# Reading a minibinder's interface with YceI

The target was YceI, a polyisoprenoid-binding protein from Pedobacter. The site combined a largely polar helical stretch with neighboring loops rich in hydrophobic side chains, and a 75-residue minibinder faced it with two helices.

Target sequence, possibly one domain of the protein: MTKKLYQPKLPIYFRHLFVLIIICTAAGMDLHAQALYKLNGSKDNVVKISGKSNIHDWTMIAQNPVCEANFGAVSGESGVPKNLISLNFNVKAKNLKSESESMNNRTYKAIKADAYPDIDFKLREASVTPLQKNKFSVNATGTLTIAGVSKLITIQVIGEVSADNTILCTGQEKIKLTDYGIQPPSFMLGAMKVGNELTISFILNFKK

Starting binder: SERERRIEEVKDELNDLSQDLKHNQMIYDETDREYRAQGGGNKALKRKMEFLEEVRRRVKARMRELRVELAALEA

Structure prediction before any mutation:
Amino acid sequence: MTKKLYQPKLPIYFRHLFVLIIICTAAGMDLHAQALYKLNGSKDNVVKISGKSNIHDWTMIAQNPVCEANFGAVSGESGVPKNLISLNFNVKAKNLKSESESMNNRTYKAIKADAYPDIDFKLREASVTPLQKNKFSVNATGTLTIAGVSKLITIQVIGEVSADNTILCTGQEKIKLTDYGIQPPSFMLGAMKVGNELTISFILNFKK
Amino acid sequence: SERERRIEEVKDELNDLSQDLKHNQMIYDETDREYRAQGGGNKALKRKMEFLEEVRRRVKARMRELRVELAALEA
Repeated sequence: MTKKLYQPKLPIYFRHLFVLIIICTAAGMDLHAQALYKLNGSKDNVVKISGKSNIHDWTMIAQNPVCEANFGAVSGESGVPKNLISLNFNVKAKNLKSESESMNNRTYKAIKADAYPDIDFKLREASVTPLQKNKFSVNATGTLTIAGVSKLITIQVIGEVSADNTILCTGQEKIKLTDYGIQPPSFMLGAMKVGNELTISFILNFKK
Repeated sequence: SERERRIEEVKDELNDLSQDLKHNQMIYDETDREYRAQGGGNKALKRKMEFLEEVRRRVKARMRELRVELAALEA
């Protein structure tokens, strides 16, 4: 009485299923959706433009900014993004508001808001440097477009990752109006003249 | 037409100057508060207020000129 040795083979559909699972998980690790962040819609988002004149220092707030950021894979121990792959910032030119309607209207004329309704920044390249636990620095180079004129600028940004994986970004940048073909406006029959240099300051809250 | 274009230009300038008066008054009131908070002796703040008053007079005079022109254009 001879017993035949049984040698079960793995069914071919199990091997194909196992390979499919591995491929899906690997493809899932490459999905940009894991690193895509948007502004959280909070009123805590601030984009402020500050400047001088011969009479009075002035401020404008850019209302309702829109920003999408694609951060790379998170570094293991720091929780910090490894990269900033892309960033697109937009605000409507007519969403720049000061406490003076005269300044608002003169600004819209000066930046040709009807012809060029969008102010945008598009990232070209960035480097990310860890600073502390949860903190990082970004050296971001991109194209800032105002009044139909595009300039390549470099911005220093400080990022901080919260426990809920939101990212707070802060920074500032100085620009000159004449670099964008904008004449510094004047008011009150020329008695008030706006300075050529502006400071853009921002506090941006990103969420997945 | 050129007449209609000038009418729109005059109305636009009148609106801008009206907003300039509001802005002038805001700066004046802030300067006056600072002047009084310092005890009323700061000559630079006093000169700034006097300058803002003169600018307001000039703006009002220009607005009167434009209103005369607008009336003539619309007649």

All structures and outcomes here were computed, and none was measured in an experiment. At each step, a script made one or two replacements in the incumbent, the best design so far. Replacements always refer to the binder, and residue numbers above 75 always belong to the target.

## Around the target's Met188 and Leu189

The first step paired Leu17Phe with Phe51Ile. Leu17, on the binder's first helix, rested against target Leu189, while Phe51, on the second, met target Ile55. Scored against the target, the variant showed a loss in predicted affinity and was dropped. Phe17 still reached Leu189, but Ile51 had no stable partner, and binder Ile27 also lost target Ile55. Reduced packing there may have mattered, though neither replacement was isolated.

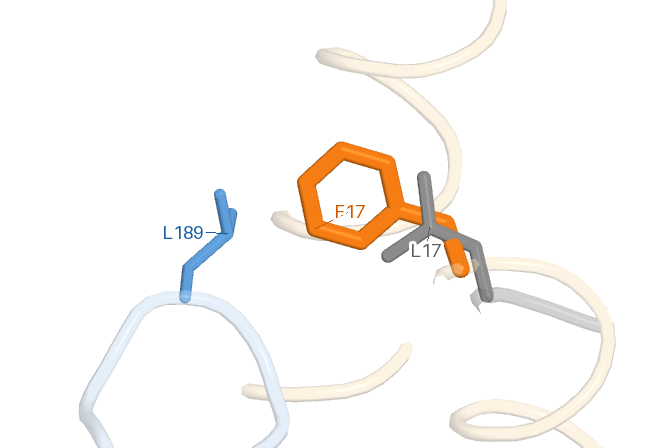
Leu17Phe beside target Leu189, with the old side chain gray, the new one orange and target residues blue. Dashes in these pictures mark polar contacts in a single prediction; only those that persist from model to model count as bonds in the text.

Next, Leu17Asn put a polar amide in place of that same leucine beside Leu189. With this swap, the design was predicted to bind much like the incumbent, which stayed. Asn17 only grazed Leu189, suggesting that the leucine's contact contributed little.

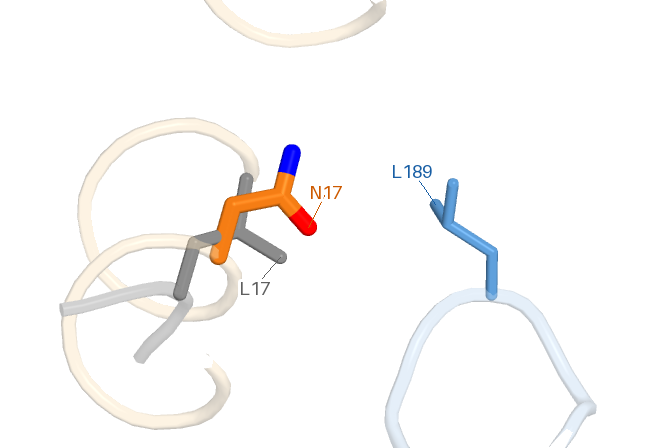
Leu17Asn beside target Leu189.

Asn24Met changed a first-helix residue lying against target Met188. Placed in the incumbent, it left modelled binding about where it was and was not kept. Met24 also touched Met188, and binder Leu52 picked up target Ile55, but a greasier side chain apparently offered no advantage here.

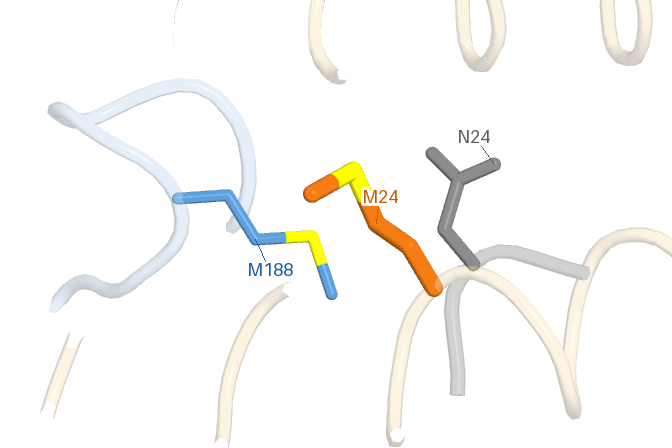
Asn24Met beside target Met188.

Leu17Phe then returned alongside Val59Ala. Both original residues touched Leu189, and Val59, on the second helix, also met Met188. This variant showed a large loss in computed affinity and was discarded. Phe17 kept its contact, but Ala59 scarcely reached Leu189, binder Arg62 lost that residue, and binder Lys48 no longer lay against target Ile55. Alanine may have left a gap beside the loop, although phenylalanine could share the blame.

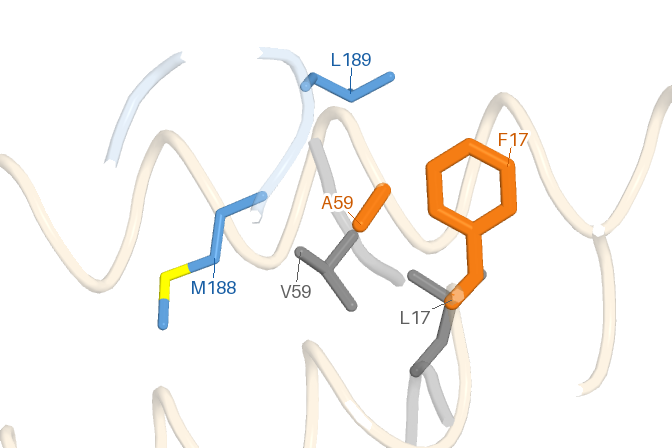
Val59Ala and Leu17Phe with target Met188 and Leu189.

Val55Ile enlarged a second-helix residue that touched target Met188 and Ala191. The binder ended up with about the same predicted strength, so valine stayed. Isoleucine met the same partners, and its extra carbon seemed to add nothing useful.

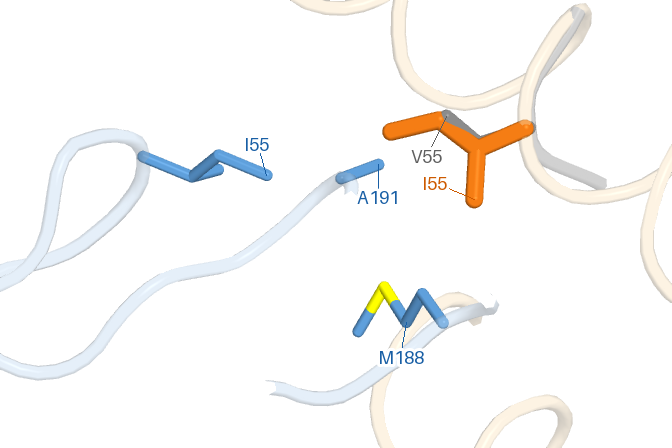
Binder Val55Ile with the target's Ile55, Met188 and Ala191.

## Along the first helix

Met26Asn shortened the side chain resting against target Glu99. It left predicted binding essentially unchanged and was not adopted. Asn26 made no lasting target contact, so the methionine's contact was probably dispensable.

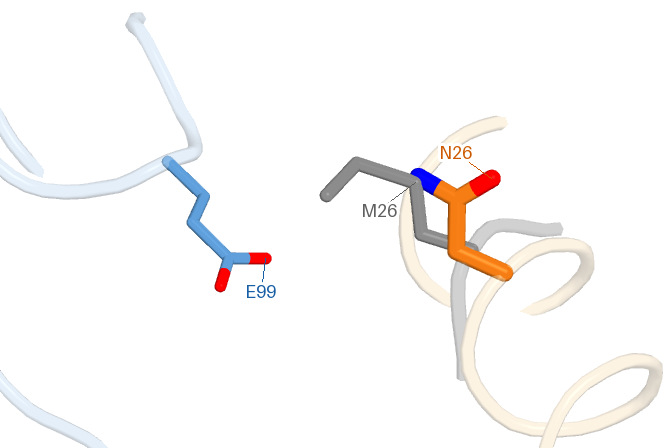
Met26Asn beside target Glu99.

Glu2Asn removed a charge near the binder's amino terminus, where the glutamate had no regular target partner. Computed affinity showed no real change, and the incumbent stood. Asn2 had no partner either, as expected so far from the interface.

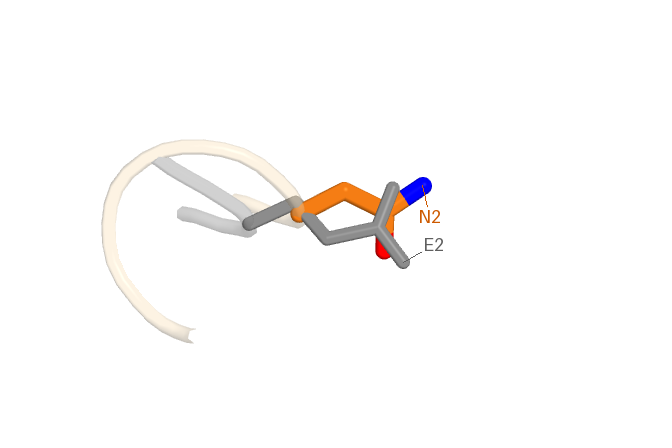
Glu2Asn, with no target residue near enough to draw.

Asp20Leu replaced an aspartate that formed a salt bridge with target Arg106, hydrogen-bonded to Ser102 and the Met188 backbone, and nestled against Met188. The resulting binder was predicted to be far weaker and was rejected. It could not be placed reliably on the target, leaving its contacts unknown. Leucine is similar in size but lacks charge and side-chain hydrogen bonding, which probably undid this link between the target's helix and loop.

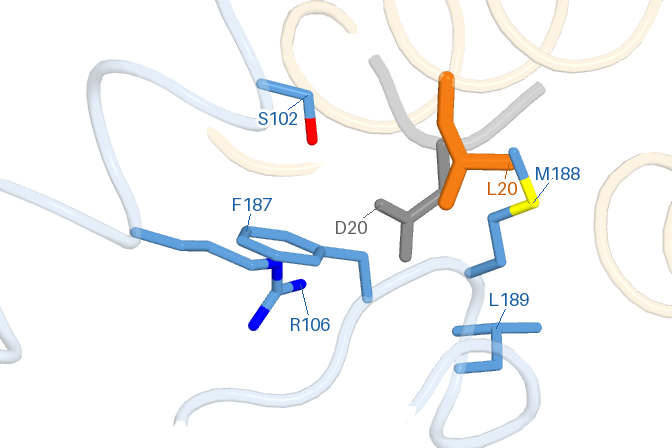
Asp20Leu with target Ser102, Arg106 and Met188.

The following step combined Gln19Leu and Tyr35Trp. Gln19 touched target Ser102, while Tyr35 had no stable target contact. Together, the replacements shifted predicted binding favorably, and both entered the new incumbent. Leu19 met Glu101 as well as Ser102, binder Asp12 gained a salt bridge to Lys109, and binder His23 reached Met103. Even polar residues offer carbon surfaces that leucine can cover, making it the likelier contributor. Trp35 remained off the interface, but an indirect effect could not be excluded.

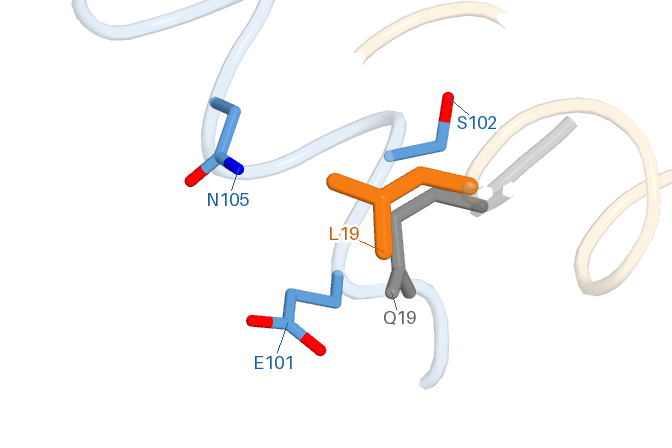
Gln19Leu with target Glu101, Ser102 and Asn105.

## Between the target's helix and loops

His23Trp replaced a histidine that hydrogen-bonded to target Ser100 and sat among Ser100, Met103, Met188 and Met192. The variant showed a gain in predicted affinity and became the incumbent. Trp23 kept those neighbors, added target His56, Ser102 and Phe187, and hydrogen-bonded to Glu99 instead. Its larger ring system probably filled the space between helix and loops more fully while still offering a hydrogen-bond donor.

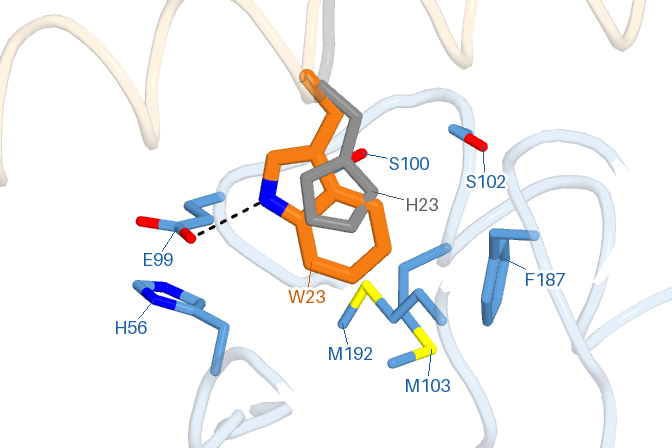
His23Trp among target His56, Glu99, Ser100, Met103, Phe187 and Met192.

Trp23Pro then exchanged that ring system, with its contacts across helix and loops, for proline. The binder came out far weaker in the prediction, so tryptophan stayed. Pro23 touched only Met103, binder Leu19 lost Glu101, and binder Asp20 lost its bond to Ser102, although polar contacts appeared elsewhere. Proline likely both emptied the space and disturbed the helix, since it lacks a backbone amide hydrogen.

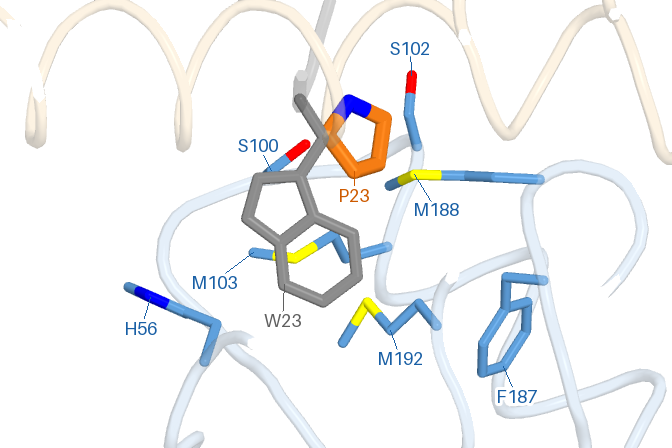
Trp23Pro among target His56, Met103, Phe187, Met188 and Met192.

Leu19Glu came with Val59Ala, altering the leucine against Glu101 and Ser102 and the valine against Met188 and Leu189. The pair shifted modelled binding unfavorably and was dropped. Glu19 retained both neighbors, Ala59 merely brushed Leu189, and binder Trp23 lost Ser102. Repulsion from target Glu101, looser packing against the loop, or both could explain the result.

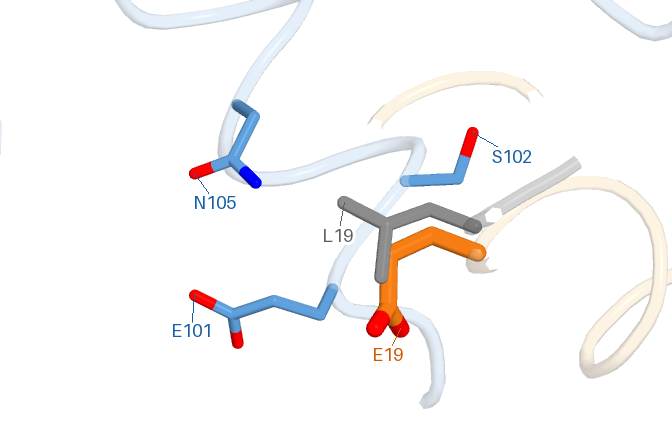
Leu19Glu with target Glu101, Ser102 and Asn105.

Asp20Trp revisited the aspartate bonded to Ser102, Arg106 and the Met188 backbone, which by now also touched Phe187. Predicted affinity fell sharply, and aspartate was retained. Trp20 lay against a broad patch and still hydrogen-bonded to Ser102, but the salt bridge and backbone bond vanished. Binder Asp16, Trp23 and Val59 lost contacts too. Bulk apparently could not stand in for a well-placed carboxylate.

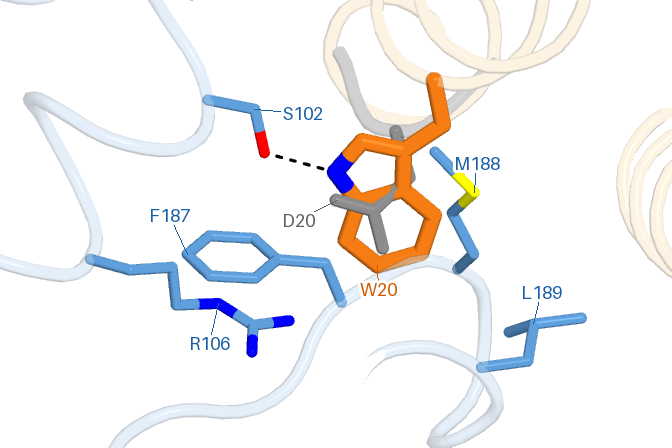
Asp20Trp with target Ser102, Arg106, Phe187, Met188 and Leu189.

Asp20Ser put a small hydroxyl into the same polar network, together with Leu52Ile at a second-helix position that just skimmed target Ile55. With both swapped in, the binder was predicted to be much weaker, and neither was kept. Ile52 settled against target Ile55, but Ser20 only touched Met188, making none of the aspartate's bonds. Given the other replacements at position 20, those missing bonds were the likelier cause.

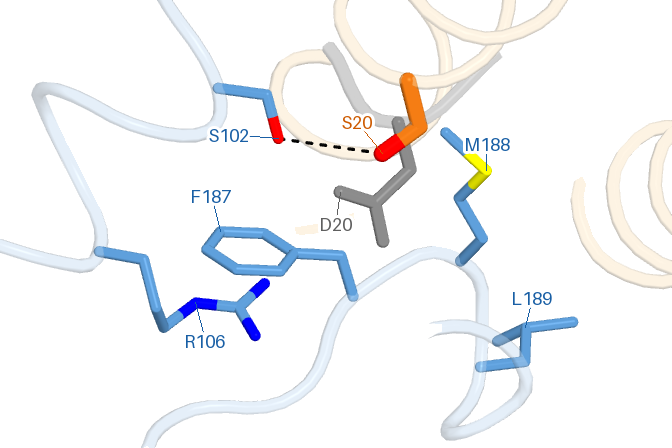
Asp20Ser with target Ser102, Arg106 and Met188.

Leu19Phe and Ile27Val changed the first-helix residues touching Glu101 and Ser102, and target His56, respectively. They moved computed binding in an unfavorable direction and were set aside. Phe19 met Ser100, Ser102, Met103 and Phe187, and Val27 touched target Ile55 and His56. Binder Asp16 traded Lys109 for Ser102 and Arg106, while the hydrogen bonds from Asp20 to Ser102 and from Trp23 to Glu99 disappeared. The phenyl ring may have crowded its neighbors, though its effect was not separated from the valine's.

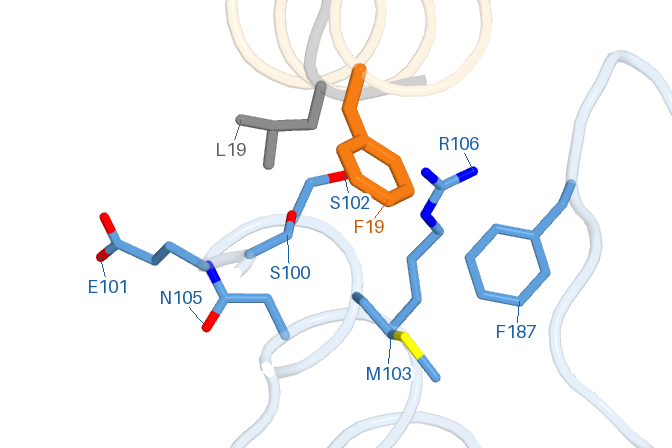
Leu19Phe with target Ser100, Glu101, Ser102, Met103 and Phe187.

## The loop-facing surface of both helices

Lys48Met and Val59Pro both altered the second helix. Lys48 lay against target Ile55 and hydrogen-bonded to its backbone, while Val59 met Met188 and Leu189. The variant showed a large drop in predicted affinity and was discarded. Both new residues kept their neighbors, but the hydrogen bond was gone. Binder Trp23 lost Met188, and binder Arg58 took over from Arg62 at Leu189. A proline-distorted helix and the missing bond were both plausible causes.

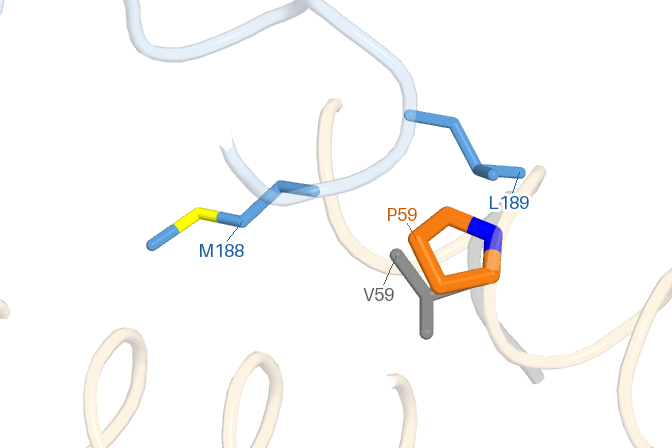
Val59Pro with target Met188 and Leu189.

Ile27Gln made the side chain against target His56 polar. The binder ended up weaker in the prediction, so isoleucine stayed. Gln27 kept the contact and added a hydrogen bond to that histidine, but binder Lys48 lost its bond to target Ile55. The new bond may not have repaid that loss and the cost of taking an amide out of water.

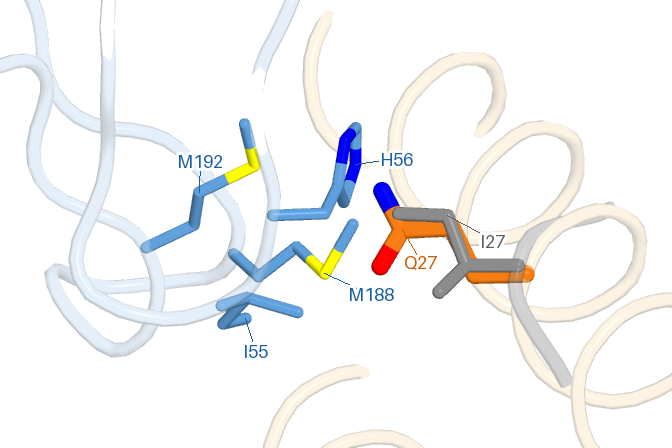
Ile27Gln with target Ile55, His56, Met188 and Met192.

Leu17Asn joined Val55His, replacing the leucine beside Leu189 and the valine against Met188 and Ala191. Placed in the incumbent, they shifted predicted binding unfavorably and were not kept. Asn17 had no stable partner, while binder His55 touched Ala191 and exchanged packing against Met188 for a bond to its backbone. Since Leu17Asn alone had been neutral in the starting design, the larger, more polar histidine was the likelier cause.

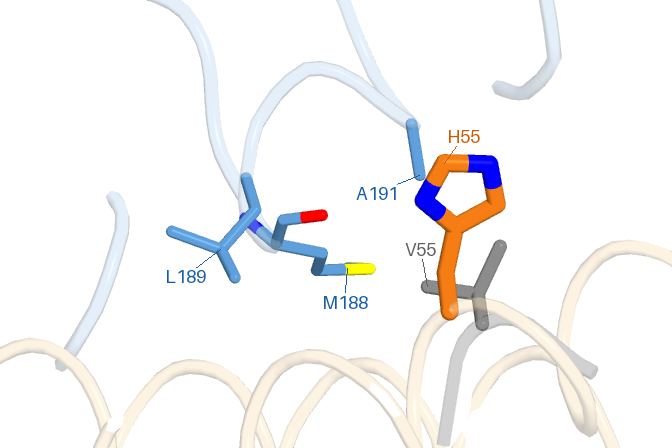
Val55His with target Met188, Leu189 and Ala191.

## What YceI wants from a binder

The best design carried Gln19Leu, His23Trp and Tyr35Trp. It had a confidently modelled interface and was predicted to bind far better than the start.

Final binder: SERERRIEEVKDELNDLSLDLKWNQMIYDETDREWRAQGGGNKALKRKMEFLEEVRRRVKARMRELRVELAALEA

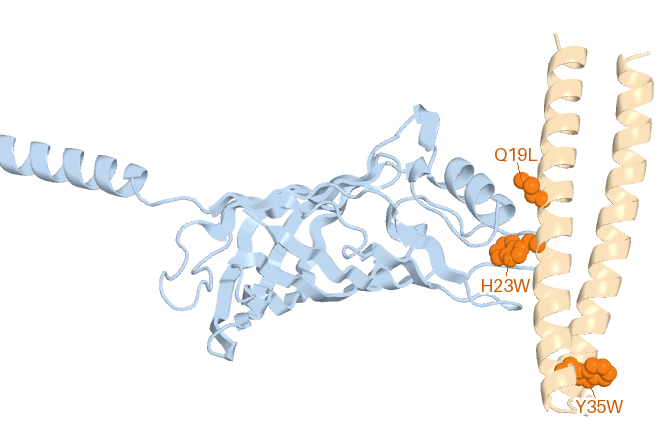
The final complex, with the target pale blue, the binder pale orange and the side chains that differ from the start as orange spheres.

The predictions favored an interface built around binder positions 20 and 23. Aspartate at 20 tied target Ser102 and Arg106 to the Met188 backbone, while tryptophan at 23 spanned the target's helix and loops. Moderate-sized hydrophobic side chains suited the surrounding positions: leucine at 19, isoleucine at 27, valine or isoleucine at 55, and valine at 59. Binder Lys48 and Phe51 held target Ile55. The evidence for positions 19, 48, 51 and 59 came only from paired replacements, so it was less certain.

Binder positions 2, 17 and 26 tolerated asparagine, and 24 tolerated methionine. The predictions argued against giving up the aspartate, putting proline in either helix, or introducing polar side chains at 27 and probably 55. Extra contacts were not enough to raise predicted affinity when they came at the expense of the central polar bonds.